# Nanobody substitutions against the molybdopterin synthase sulfur carrier subunit

The target was the molybdopterin synthase sulfur carrier subunit.

Target sequence: MPKVTVRYWAAAKAAAGVAEEPFDAATLAEALDAVRERHPGELTRVLRRCSFLIDGDPVGTRGHETVRLADGGTVEVLPPFAGG

Starting nanobody sequence: EVQLVESGGGLVQPGGSLRLSCAASGFTFSRYFMSWVRQAPGKGLEWIGRIYSPRYTLYNPSLESLVTISRDNSKNTLYLQMNSLRAEDTATYYCAREDPGGSDDPLDSLDYWGQGTTVTVSS

Co-folded model of the target and the binder:
């Protein structure tokens, strides 16, 4: 089972109450399900507006169940950004 | 202690090119968004852009055609390439680190700043 770190930015960090957390997950969909289970309140609501990076790569429009995670990998949780 | 040190500024002729560097220390460089910001004499701060990875860079739309931001995580260094420089590009250029807990405002999200390096575009 891949062990991944989920890192939270801006409103997601405020909603999570921590900067990052470890999870066991094979896909982005599984990681996000685990995040929602651990944080059923505000973070779950914030996640609906977030984009994600996997080891620095944007997920874009790919289905989250198709996005595989590597052991030791990082998921960045990015709420909307107003710049430019 | 977080430190950001810009270099590479100086006098350049109109139409010239310049590459600025920012040496980072005191934090895990690869884990942070980094930004460039500039301030022309007598003007306010102008956010230039941010970078997380080679595939995740966002620019101020008004400057996007003029600059390229890159980084080398093995050297803890952030870069700004500027081409076809004009007199209005005369400014102090700052390297800044993004606060992970910051707002969605590009300037309000920056927690540590370098001292700046000055670029003067003049004949």
């Amino acid at each position: 089972m891949p062990k991944v770190t989920v890192r939270y930015w801006a409103a997601a960090k405020a909603a999570a109450g921590v900067a990052e957390e470890p999870f066991d997950a094979a896909t982005l969909a599984e990681a996000l399900d685990a995040v929602r289970e651990r944080h059923p309140g505000e973070l779950t609501r914030v996640l609906r507006r977030c984009s994600f990076l996997i080891d620095g790569d944007p997920v874009g429009t790919r289905g989250h169940e198709t996005v595989r995670l590597a052991d030791g990998g990082t998921v960045e949780v990015l709420p909307p950004f107003a710049g430019g | 202690e977080v430190q950001l040190v810009e270099s590479g500024g100086g006098l350049v002729q109109p139409g010239g090119s310049l590459r600025l560097s920012c040496a980072a220390s005191g934090f895990t460089f690869s884990r942070y968004f980094m930004s460039w910001v500039r301030q022309a004499p007598g003007k306010g701060l102008e956010w230039i852009g941010r970078i997380y990875s080679p595939r995740y860079t966002l620019y101020n739309p008004s400057l996007e055609s003029l600059v390229t931001i890159s980084r080398d995580n093995s050297k803890n260094t952030l870069y700004l390439q500027m081409n076809s420089l004009r007199a209005e590009d005369t400014a102090t250029y700052y390297c800044a680190r993004e606060d992970p807990g910051g707002s969605d405002d590009p300037l309000d999200s920056l927690d540590y700043w370098g001292q700046g390096t000055t670029v003067t575009v003049s004949s």

All structures and binding outcomes here were computed, not measured.

## 1. R31Y

Computed R31Y against the starting design; the prediction was negative for binding. Binder R31 in CDR1 (numbered sequentially along the chain) had formed a salt bridge with target E20. It had also rested against target R7, despite their like charges, and made a backbone hydrogen bond to it. The tyrosine candidate could not be placed reliably, but a neutral ring cannot form the salt bridge, which may explain the loss.

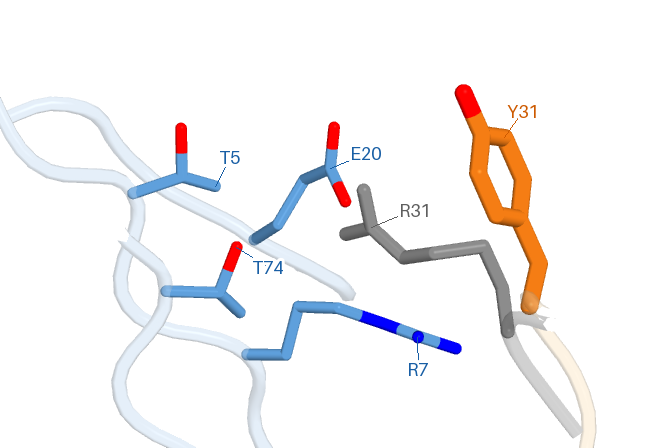
R31Y near target R7 and E20, with the old side chain in gray, the new one in orange and target residues in blue. Each close-up shows one of several predicted models, with close polar atoms joined by dashes; the discussion ignores those that don't recur across predictions.

## 2. Y56W

Introducing Y56W into the binder decreased its predicted affinity for the target. In CDR2, Y56 had lain against target L53 and L78. No dependable model emerged with tryptophan, whose larger ring may have fitted poorly against these two leucines.

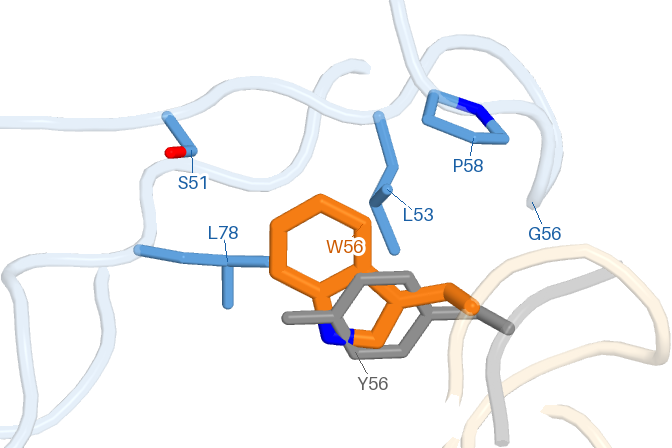
Y56W with target L53, P58 and L78.

## 3. P100I

What P100I did was reduce predicted binding. Binder P100 in CDR3 had packed against target W9 and shared a backbone hydrogen bond with target A10. The new contacts were uncertain. Isoleucine is also nonpolar, so proline's shape or its restraint on the loop probably mattered.

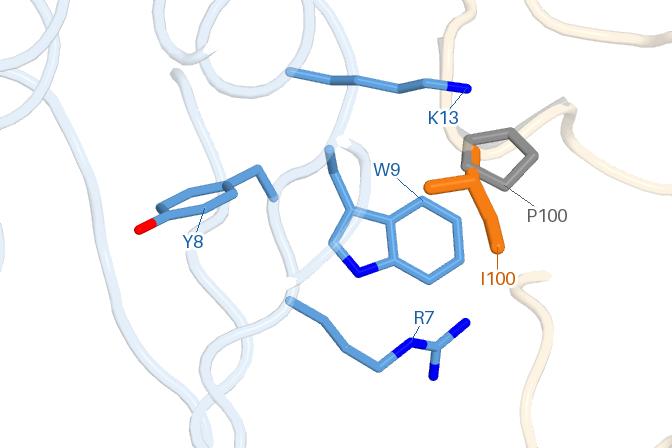
P100I with target R7, Y8, W9 and K13.

## 4. P100D

Computed against the running best, P100D was negative for binding and gave no trustworthy geometry. Aspartate offered a charge where the binder's proline had met the ring of target W9. With both a nonpolar and a charged replacement faring worse, the preference seemed to be for proline itself.

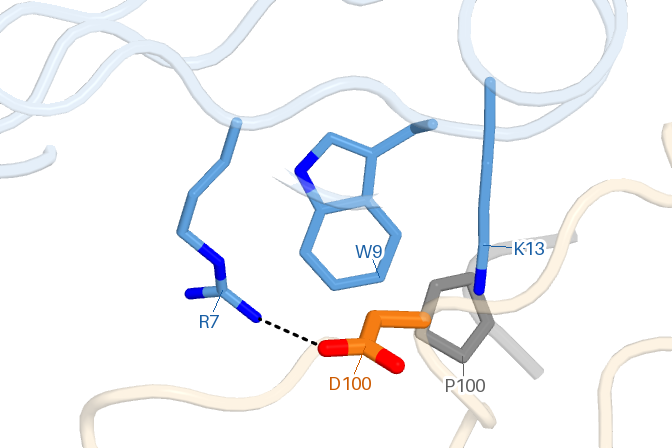
P100D with target R7, W9 and K13.

## 5. G101L

Introducing G101L into CDR3 lowered the binder's predicted affinity. The glycine had only grazed target A10 and K13, and leucine's placement was unresolved. A bulky hydrocarbon may have been a poor neighbor for the charged lysine.

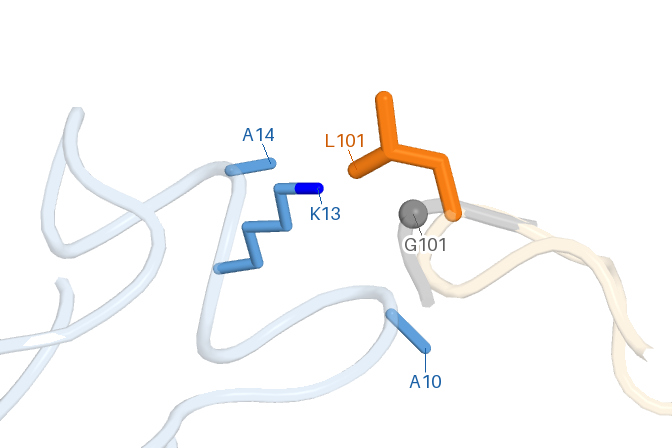
G101L with target A10, K13 and A14.

## 6. P106S

The effect of P106S was to weaken modelled binding. Binder P106 in CDR3 had sat against F81 and G83 near the target's C terminus. The serine candidate yielded no reliable structure. Being small and polar, serine plausibly offered less packing surface and left the loop looser.

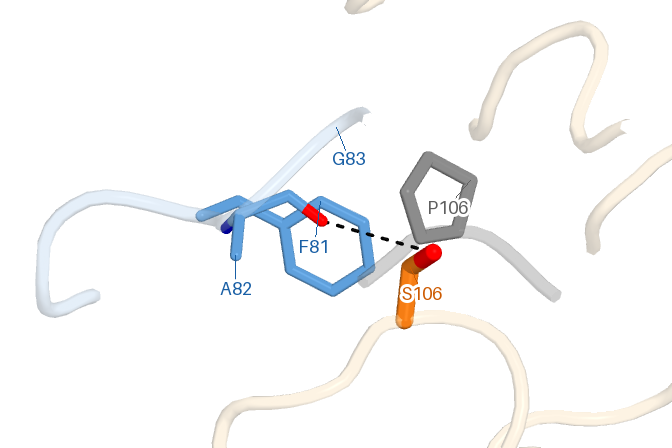
P106S with target F81, A82 and G83.

## 7. D104N

Computed D104N against the running best; the prediction was about flat for binding. Both residues at this CDR3 position made the same backbone-to-backbone hydrogen bond with target A82. That bond needs no side-chain charge, which probably explains the tolerance. The substitution was not kept.

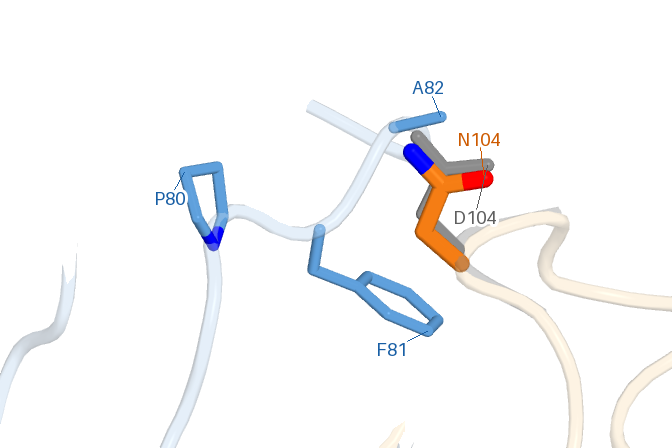
D104N with target P80, F81 and A82.

## 8. Y52H

Introducing Y52H decreased the binder's expected affinity. In CDR2, Y52 had contacted target L53, G56 and E76 and hydrogen-bonded to E76. Histidine could not be positioned with confidence, but its smaller, more polar ring may have covered this patch less well.

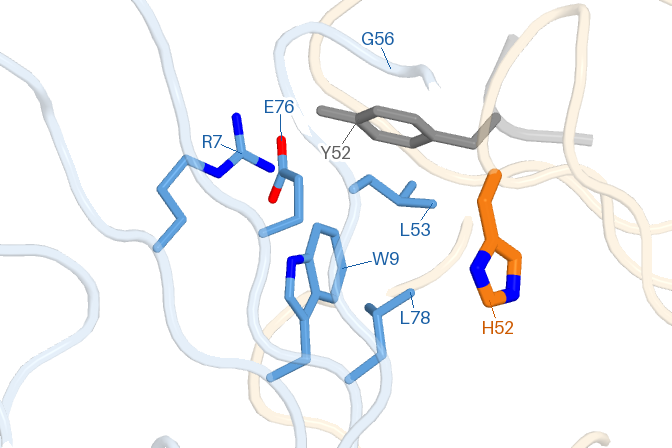
Y52H with target L53, G56 and E76.

## 9. G101N

G101N left predicted binding essentially as it was. Unlike the binder's glycine, asparagine lay against target K13 and hydrogen-bonded to it, while framework P61 lost its contact with target G84. The neutral hydrogen bond apparently brought little net gain, and the starting design remained the running best.

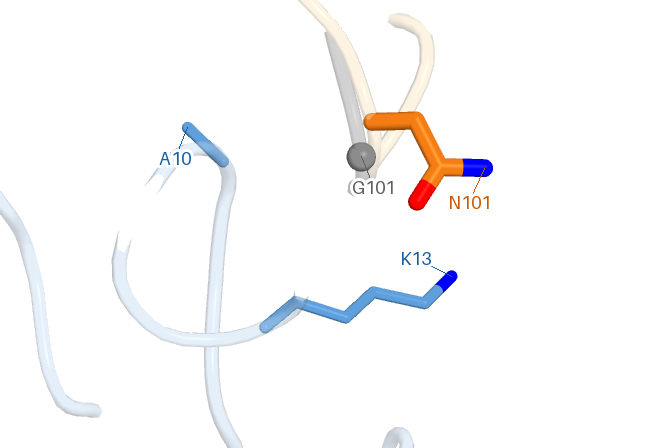
G101N with target A10 and K13.

## 10. G101D

Computed against the running best, G101D was positive for binding. Where glycine had scarcely reached the target, binder D101 packed against target K13 and formed a salt bridge with it. Binder P61 again lost target G84. Asparagine has nearly the same size and had brought no gain, so the negative charge was the likely cause. G101D was carried forward.

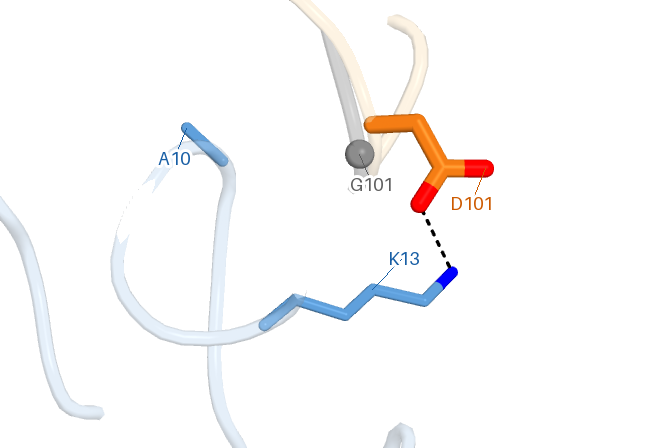
G101D with target A10 and K13.

## 11. R50L

Introducing R50L into the binder sharply decreased its predicted affinity. Framework R50 had packed against target F81, and the leucine candidate had no credible bound arrangement. Arginine's long side chain ends in a flat, positive group that suits aromatic rings, and leucine may have lacked both the reach and the chemistry.

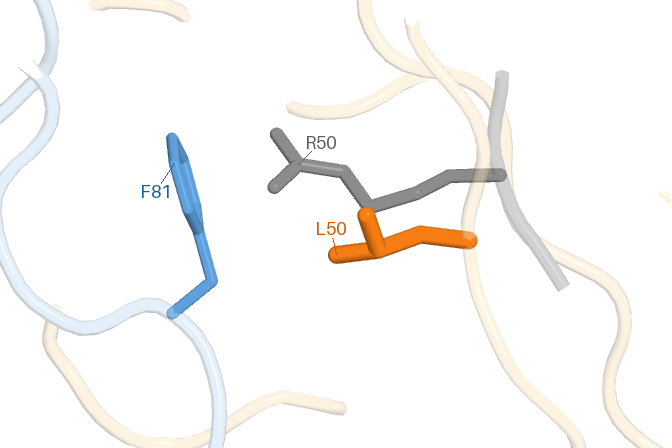
R50L with target F81.

## 12. S53G

What S53G did was reduce computed binding. Binder S53 in CDR2 had touched target G56 and hydrogen-bonded to its backbone. The new geometry was uncertain, but glycine has no hydroxyl and makes a loop more flexible, and either could have contributed.

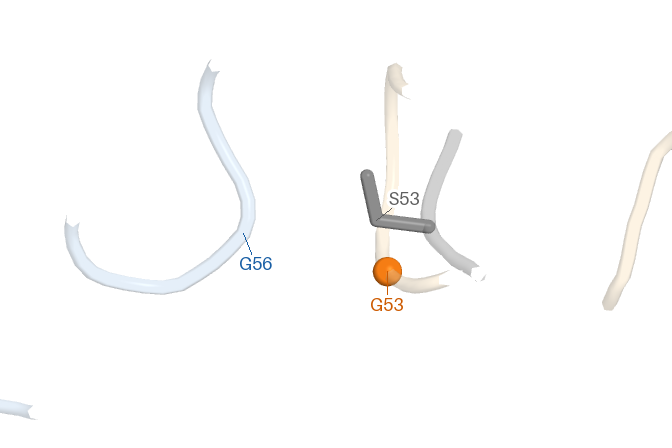
S53G with target G56.

## 13. Y52F

Computed Y52F against the running best; the prediction was positive for binding. In that design, binder Y52 had contacted target W9, L53 and E76, with a hydrogen bond to E76. Phenylalanine gave up that bond and the W9 contact, and lay against target L53, G56 and E76.

Together with the histidine result, this suggested that the site preferred a nonpolar ring. The tyrosine's hydrogen bond may not have repaid the cost of taking its hydroxyl out of water. Y52F joined G101D in the running best.

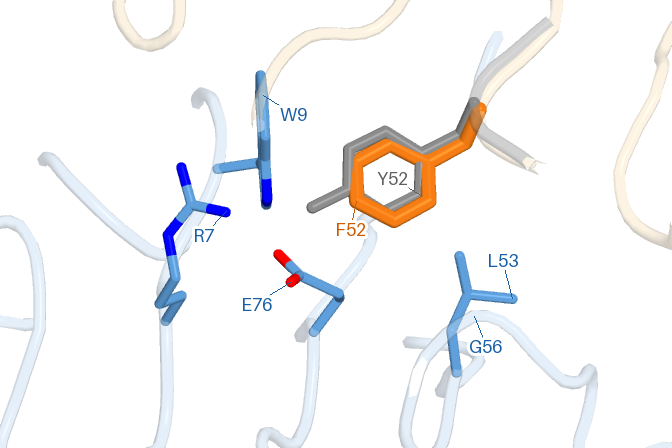
Y52F with target W9, L53, G56 and E76.

## 14. E98V

Introducing E98V into the binder increased its predicted affinity. In CDR3, E98 had only brushed target W9 and F81, whereas valine packed against W9. Nearby contacts shifted too: binder F33 gained target L53 and E76, binder F52 traded target G56 and E76 for L78, and binder R55 stopped packing against target D57 but kept their salt bridge.

A compact nonpolar group probably suited these aromatic surroundings better than a carboxylate, although the rearrangement may also have helped. E98V was carried forward with G101D and Y52F.

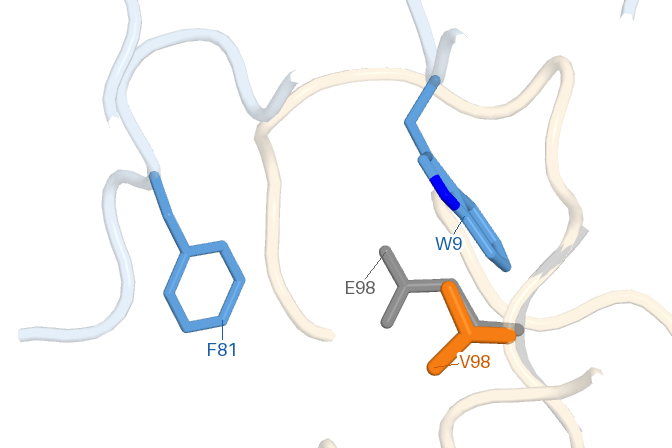
E98V with target W9 and F81.

## 15. G102L

The effect of G102L was a large drop in predicted binding. Binder G102 in CDR3 had made only glancing contact with target A10, and the leucine candidate could not be modelled reliably, so contacts did not explain the loss. The loop may have needed a backbone shape that glycine adopts more easily.

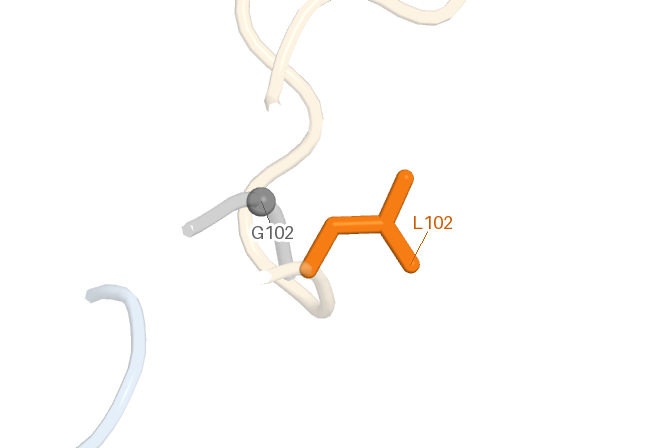
G102L, with no target residue close enough to be drawn.

## 16. D104F

Computed against the running best, D104F was roughly flat for binding. The new ring reached target W9, A10, L78, P79 and F81, but the backbone hydrogen bond to target A82 disappeared. Binder F33, W47 and V98 also lost contact with target E76, G83 and W9, respectively. Gains and losses appeared to cancel, and the binder kept D104.

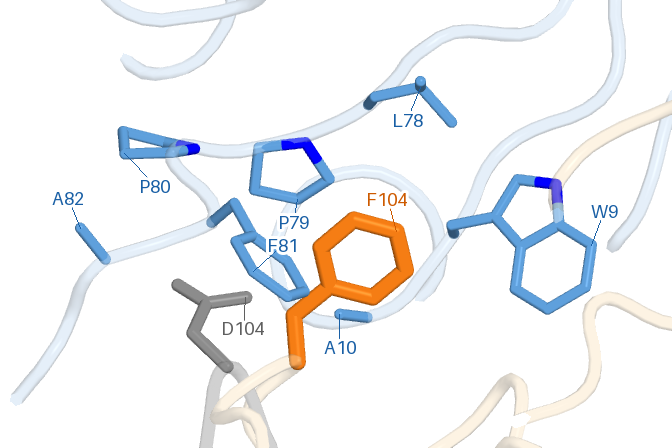
D104F with target W9, A10, L78, P79, F81 and A82.

## 17. R50K

Introducing R50K into the binder greatly decreased its predicted affinity. Lysine kept the positive charge and still touched target F81, but binder W47 lost F81, and binder F33 lost target L53 and E76. Binder F52 regained target G56 and E76, and binder R55 again packed against target D57.

With leucine and lysine both faring far worse, neither nonpolar bulk nor charge alone seemed sufficient. Arginine's flat guanidinium group may have held target F81 in place for neighboring contacts. The binder kept R50.

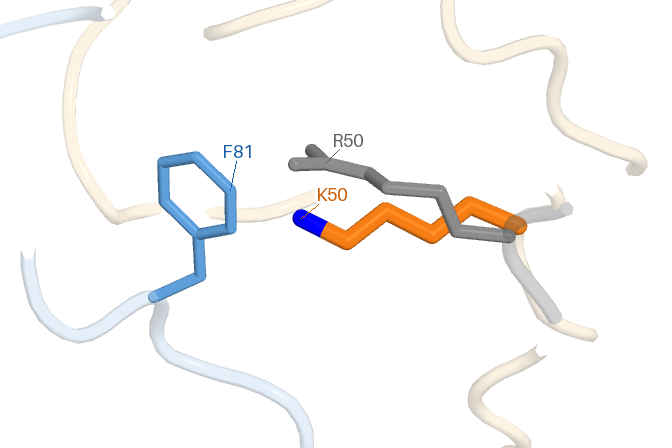
R50K with target F81.

## The final design and what the target favored

The best design overall carried Y52F, E98V and G101D. It was predicted to bind far better than the starting design, and its interface was modelled with confidence.

Final sequence: EVQLVESGGGLVQPGGSLRLSCAASGFTFSRYFMSWVRQAPGKGLEWIGRIFSPRYTLYNPSLESLVTISRDNSKNTLYLQMNSLRAEDTATYYCARVDPDGSDDPLDSLDYWGQGTTVTVSS

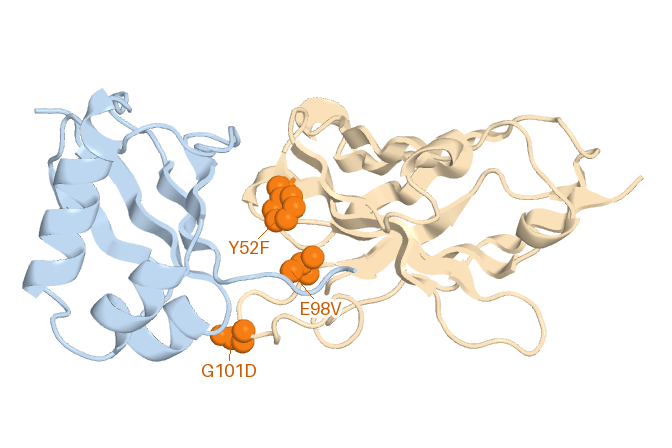
The final complex, with the target in pale blue, the binder in pale orange and the side chains of Y52F, E98V and G101D as orange spheres.

The predictions favored nonpolar cover for the target's strand residues W9, L53 and L78, supplied by aromatic rings at binder positions 33, 52 and 56, valine at 98 and proline at 100. Around target F81, they favored arginine at binder position 50, alongside binder W47, L58 and P106, so framework residues shared the interface with the loops.

Around this packing, the models favored complementary charges: binder R31 with target E20, binder R55 with target D57, and binder D101 with target K13. Binder S53 supplied a small polar side chain for the backbone of target G56, while binder position 104 tolerated aspartate, asparagine or phenylalanine.

The predictions weighed most heavily against replacing binder R50, even with lysine, and against leucine in place of binder G102. They also disfavored removing either CDR3 proline, or giving the binder tyrosine at 31, histidine at 52, glycine at 53, tryptophan at 56 or leucine at 101. Extra contacts alone did not ensure a predicted gain, which came where a side chain's polarity and charge matched the target surface beside it.